Designing a minibinder for the CNA-B domain of Colossin-A

A tyrosine stands out in the binding site on the CNA-B domain of Colossin-A, from Dictyostelium discoideum: it offers a binder both its backbone for strand pairing and its side chain for hydrogen bonding. The rest of the site mixes largely hydrophobic strands with more polar loops.

Target sequence: VEGITVRIYDSNFNFITSTVTNPSGIYIFDNLYPGVYNLAITPPVGFTISNNTLQDNKANATGYISIDLS

Starting minibinder, 91 residues: DQVLIIGSESPEEGAKALEKVLLKKVKSPKERKKVKKIVKRIKKIMEKLAKEIEKEPPGEAVIKEEVVTVNLDGEDITILILMQKNLFSPQ

Here is the predicted structure of the unmutated complex.
Amino acid sequence: VEGITVRIYDSNFNFITSTVTNPSGIYIFDNLYPGVYNLAITPPVGFTISNNTLQDNKANATGYISIDLS
Amino acid sequence: DQVLIIGSESPEEGAKALEKVLLKKVKSPKERKKVKKIVKRIKKIMEKLAKEIEKEPPGEAVIKEEVVTVNLDGEDITILILMQKNLFSPQ
């Protein structure tokens, strides 16, 4: 989905930066240092984050994607 | 060291977007050829993750991930691949 804002936060949930999905629904965060991050993906107007549980899914119940690349 | 995070629902389009970003990091024909090889490898990984997503119940939100480390111009880049589907539900 195009035009979706994705925000990236550090391990303490301090905001680092954001990006917007391109016409093909792709988002990229580049030039980051190794570390622990949390992503938040903003739902489109009229939608909510689907709150499904998956075995390999890293999204938590609050809708953040937890990332450890330290 | 650098980290790059790419999120996508499409292996083909994700690979195209990644290639554009990686080509900006290199200048020589040798390194550009290396980028093309890396992108082909990552596209196959994205296709694998997309197939794993298709095994999930229809309509369920899913994110699958894989990490790849590559070297370009002597610098290691850790690429986190996030393939995702059905993240949003109508209200």

All structures and binding outcomes here come from computation, not measurement. Each round makes one or more substitutions in the baseline, the best binder so far.

Round 1. What does D1E+L80T+S89K do to the starting design? Prediction: It ranks worse and is dropped. In binder strand 3, L80 rests against target I67 and L69, whereas the smaller, polar threonine reaches only L69. Binder E1 loosens the contact with target P34, and K89 gives up serine's side-chain hydrogen bond to target S50. Lost hydrophobic contact may be the cost, but no substitution is isolated.

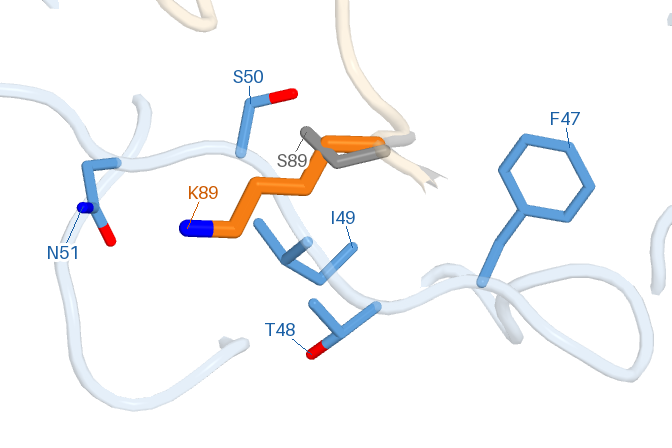
S89K beside target T48 and S50, with the old side chain gray, the new one orange and target residues blue. Dashes in these pictures mark polar contacts in a single prediction; some don't hold up in repeat predictions, and the text doesn't count them.

Round 2. How does A61E+I63N+S89K compare? Prediction: It scores about level with the baseline, which stays. The loop glutamate adds hydrogen bonds to target N52 and T53. In strand 2, binder N63 trades hydrophobic contact with target I65 for a backbone hydrogen bond to N57, while binder K89 lies along target T48 and S50. Gains and losses may cancel.

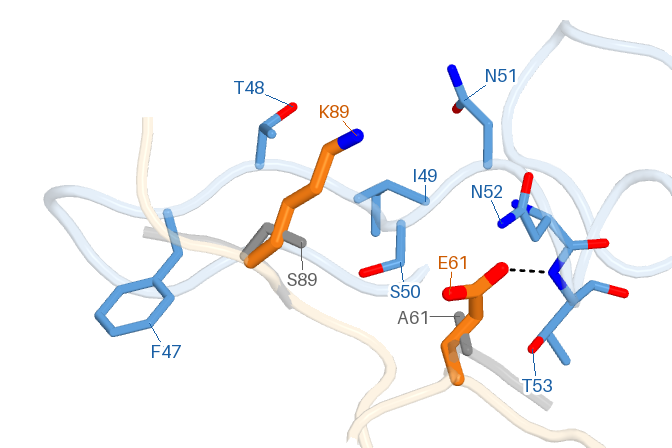
A61E and S89K with target T48, S50, N52 and T53.

Round 3. Does T78V make a difference? Prediction: The ranking hardly moves, and threonine stays. This strand 3 position only grazes target L69 with either residue, so exchanging a hydroxyl for a methyl probably buries little extra surface.

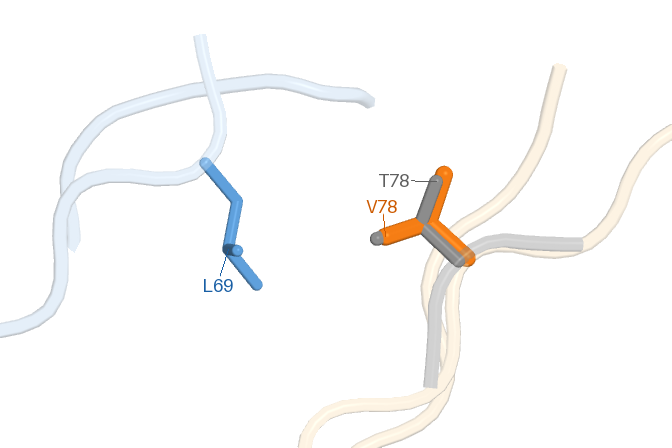
T78V near target L69.

Round 4. What follows from D1I+L87M? Prediction: By the model, the variant is about as likely to bind as the baseline, and it is not kept. Binder position 1 still touches target P34. Loop position 87 holds target S50 through backbone hydrogen bonds, which methionine can supply as readily as leucine.

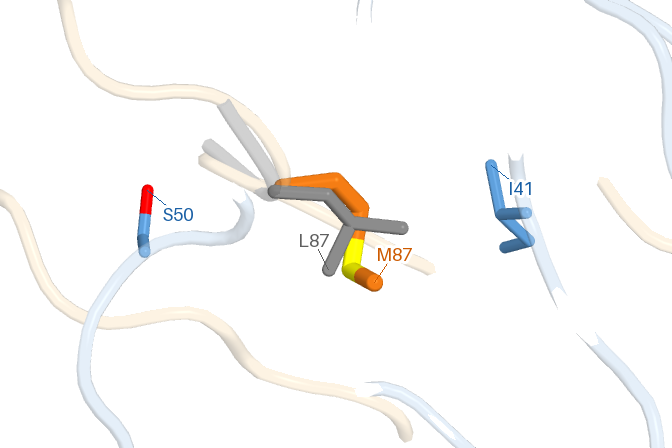
L87M with target I41 and S50.

Round 5. Where does L4I rank? Prediction: About even with the baseline, so leucine remains. In strand 1, leucine meets target I28 and D30, while isoleucine, branching closer to the backbone, meets only D30. The I28 contact seems dispensable here, perhaps because binder I6 and V21 also cover that residue.

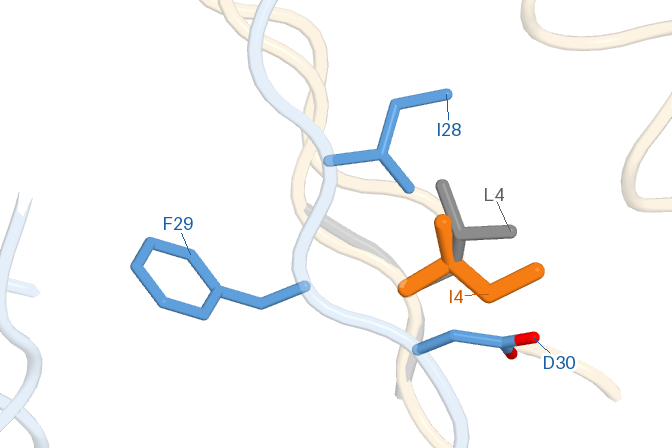
L4I beside target I28, F29 and D30.

Round 6. What is the effect of F88S? Prediction: It is expected to impair binding and is discarded. The F88 ring, in binder strand 4, sits in a hydrophobic pocket that includes target I4, I41, P43, P44, F47 and I49. Serine merely brushes target V1 and F47, and the binder shifts on the target. A small polar side chain apparently cannot anchor this end of the interface.

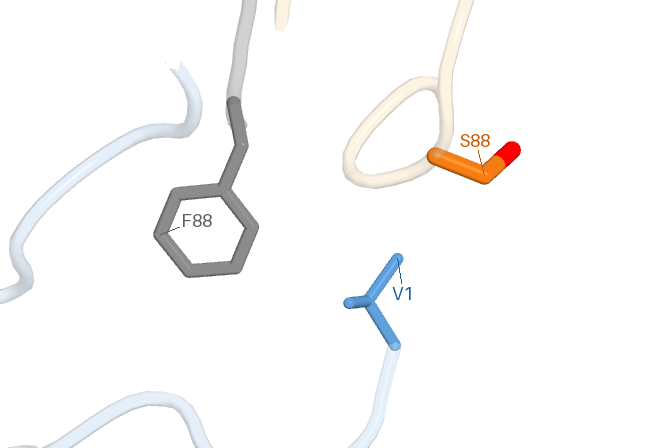
F88S near target V1, with the old binder laid onto the new pose.

Round 7. How does V3L fare? Prediction: It scores below the baseline, so valine stays. In strand 1, valine pairs with the backbone of target N31 and L32 and nestles against Y33 and P34. Leucine keeps target L32 and reaches Y37, but loses N31, Y33 and P34. The shorter, beta-branched valine probably fits this strand pairing better.

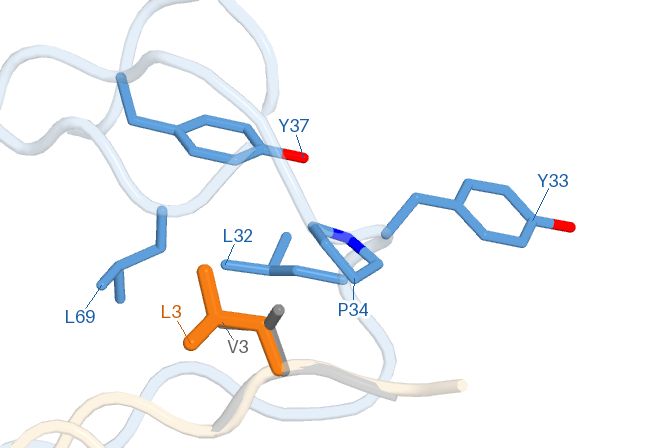
V3L among target L32, Y33, P34, Y37 and L69.

Round 8. What happens with D1L? Prediction: The model makes this variant less likely to bind, and it is set aside. The binder's first residue touches target P34 either way, while nearby binder V3 loses its backbone bond to target N31 and its contact with L69. Those losses also appear without penalty in round 5, so the contacts leave this result unexplained.

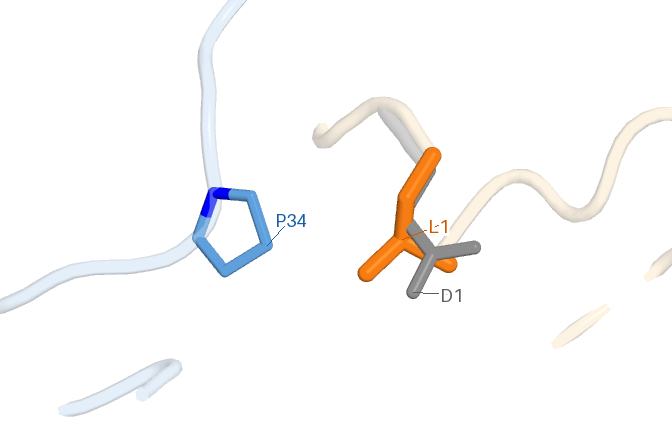
D1L next to target P34.

Round 9. What does V62Y+F88M do? Prediction: The pair is predicted to diminish binding and is not carried forward. Tyrosine in binder strand 2 gains a hydrogen bond to target N52. Methionine still reaches target I4, I41, P43 and F47, but misses T42, P44 and I49. As with F88S, poorer filling of the pocket is a plausible cause, although V62Y may contribute.

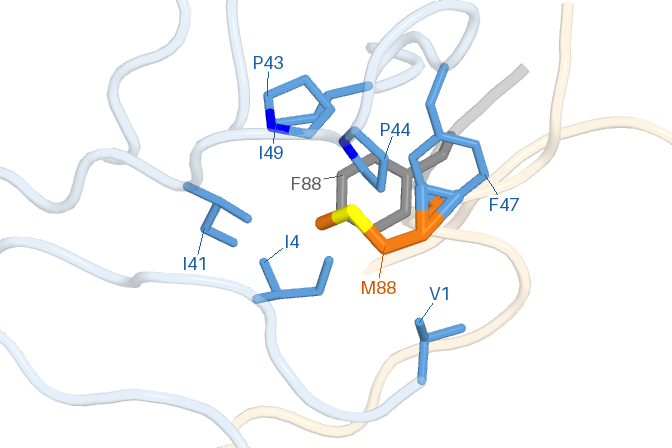
F88M among target I4, I41, P43, P44, F47 and I49.

Round 10. How does the design respond to I63K? Prediction: It probably ranks worse, and the baseline holds. Either side chain reaches target I65 from strand 2, but with lysine, binder E65 loses its salt bridge to target K58. A positive charge may sit poorly beside a hydrophobic partner and disturb the neighbouring charges.

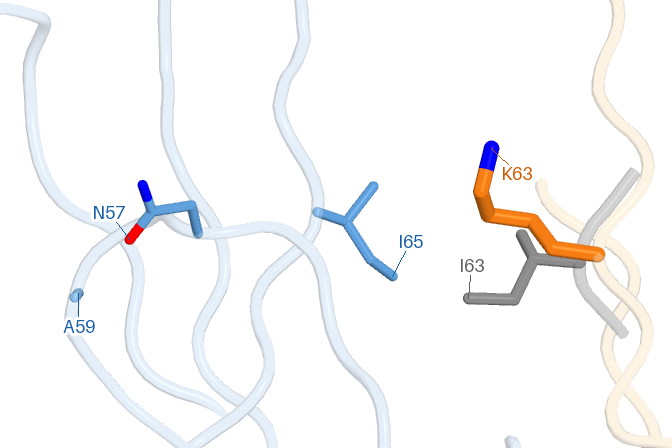
I63K with target N57, A59 and I65.

Round 11. What comes of D1N+Q84E? Prediction: It ranks better and becomes the baseline. Binder N1 touches target P34 as aspartate does, and E84 in strand 3 keeps glutamine's hydrogen bond and contact with target Y27. A carboxylate may accept the tyrosine's hydrogen bond more strongly, or the terminus may favor a neutral polar residue. The unchanged contacts cannot say which substitution matters.

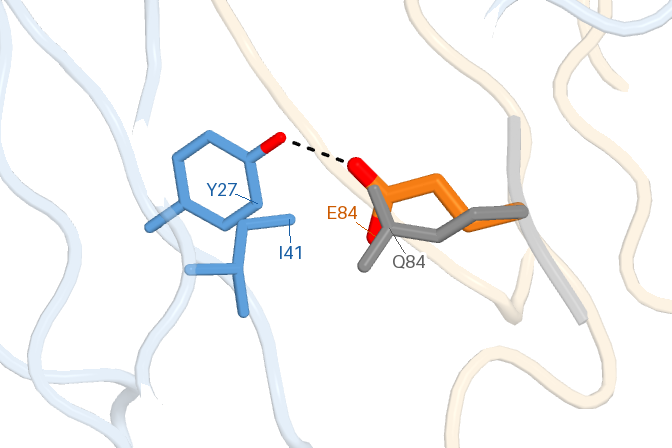
Q84E with target Y27 and I41.

Round 12. How does L4I+S8A+R32Q measure up? Prediction: It scores slightly above the baseline, and all three substitutions are kept. Binder I4 again retains target D30 and lets go of I28. Position 8, also in strand 1, only skims target I26 before and after, and position 32 in helix 2 makes no lasting contact. Nothing in these contacts accounts for the small gain.

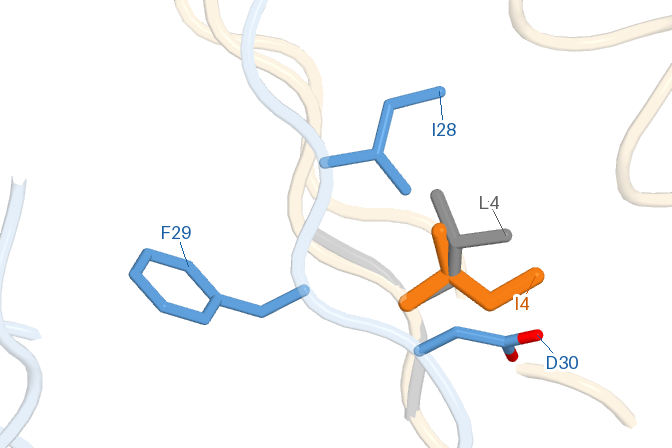
L4I alongside target I28, F29 and D30.

Round 13. Does K37R+K43H+D76N change the ranking? Prediction: Not appreciably, so the baseline stands. Positions 37 and 43 in helix 2 and position 76 in strand 3 have no stable contact with the target in either version, which probably explains why their chemistry matters little.

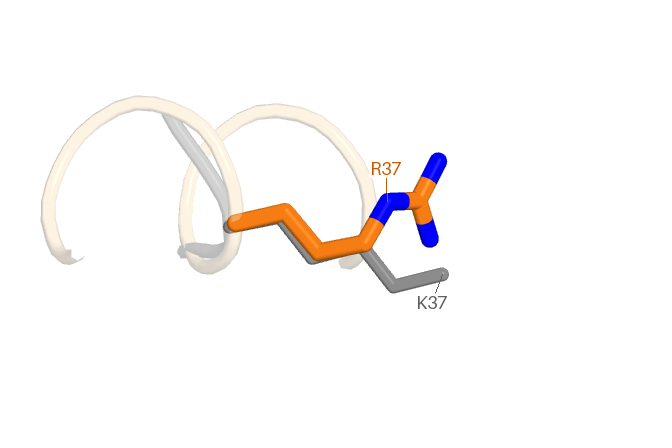
K37R, with no target residue near enough to be drawn.

Round 14. What about E60A? Prediction: It is predicted to improve binding slightly and joins the baseline. Neither residue at this loop position holds a regular target contact. Elsewhere, binder Q91 gains a hydrogen bond to the backbone of target F47. Removing a negative charge might ease repulsion from target D56, but binder E65 now approaches that aspartate, so the reason is uncertain.

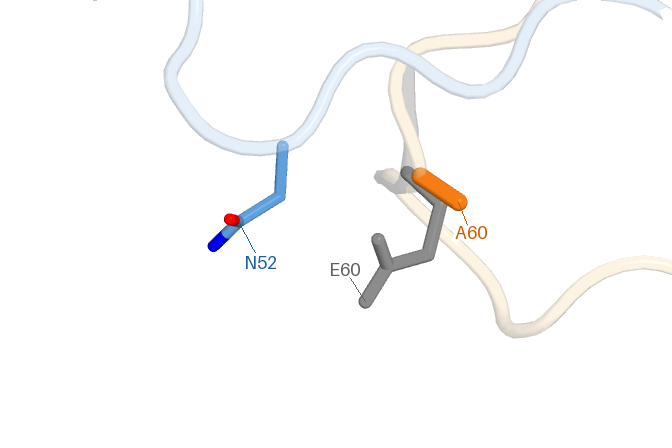
E60A near target N52.

Round 15. How does L80Y perform? Prediction: It roughly ties with the baseline and is not adopted. Tyrosine preserves leucine's contacts with target I67 and L69 and adds a hydrogen bond to N57, while binder V67 loses touch with target L69. The position seems to accept a larger side chain that still covers this hydrophobic patch.

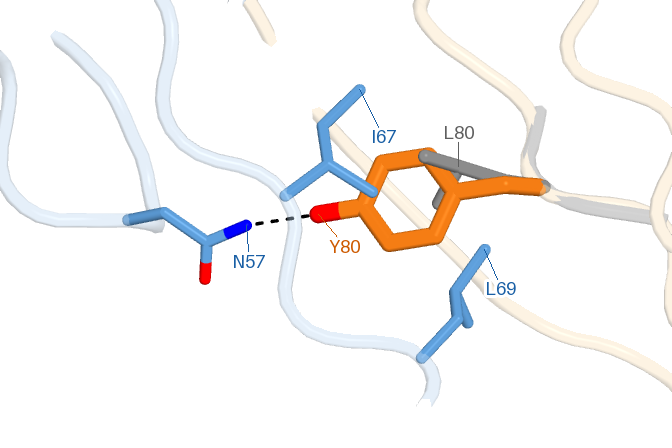
L80Y with target N57, I67 and L69.

Round 16. What does S89K do on its own? Prediction: Modelled binding is essentially unchanged, and serine stays. Lysine loses the side-chain hydrogen bond to target S50 but lies against T48 and S50 and keeps the backbone bonds to both. Strand pairing seems to matter most here, which suggests that the decline in round 1 involves D1E, L80T or both.

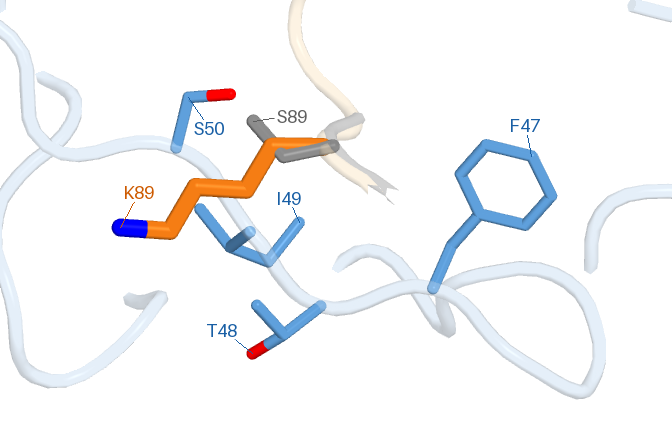
S89K beside target F47, T48, I49 and S50.

The best design is the baseline from round 14, carrying D1N+L4I+S8A+R32Q+E60A+Q84E. It ranks far better than the start, and its interface is predicted with confidence.

Final sequence: NQVIIIGAESPEEGAKALEKVLLKKVKSPKEQKKVKKIVKRIKKIMEKLAKEIEKEPPGAAVIKEEVVTVNLDGEDITILILMEKNLFSPQ

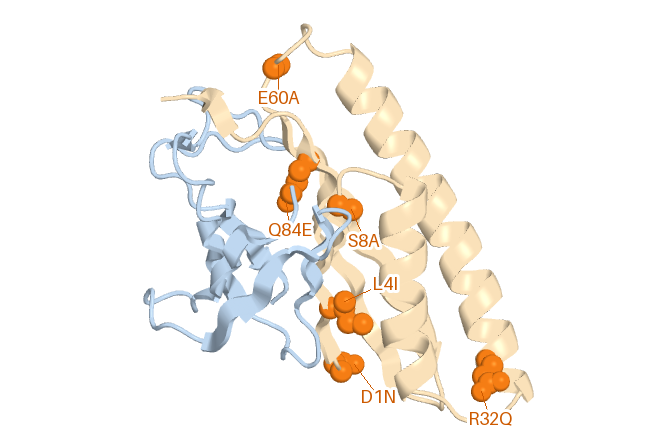
The final complex, with the target pale blue, the binder pale orange and side chains that differ from the start as orange spheres.

What does this target want from a binder? The predictions favor backbone pairing along two stretches: binder strand 1 against target Y27, F29 and L32, and binder residues 87 to 91 against target G46, T48 and S50. Within these, they favor valine at binder position 3 and phenylalanine at 88, filling the pocket around target I41 and F47. Positions 87 and 89 bond largely through their backbones and tolerate methionine and lysine, respectively.

Around this core, the predictions favor a large side chain, leucine or tyrosine, at binder position 80 over target I67 and L69. They also favor glutamate at 84, facing target Y27, together with asparagine at 1, a pair tested only jointly. Alanine at 60 adds a little. The substitutions to avoid are serine at 88, leucine at 1 or 3 and probably lysine at 63. Methionine at 88 and threonine at 80 are also suspect, though each is seen only alongside other substitutions.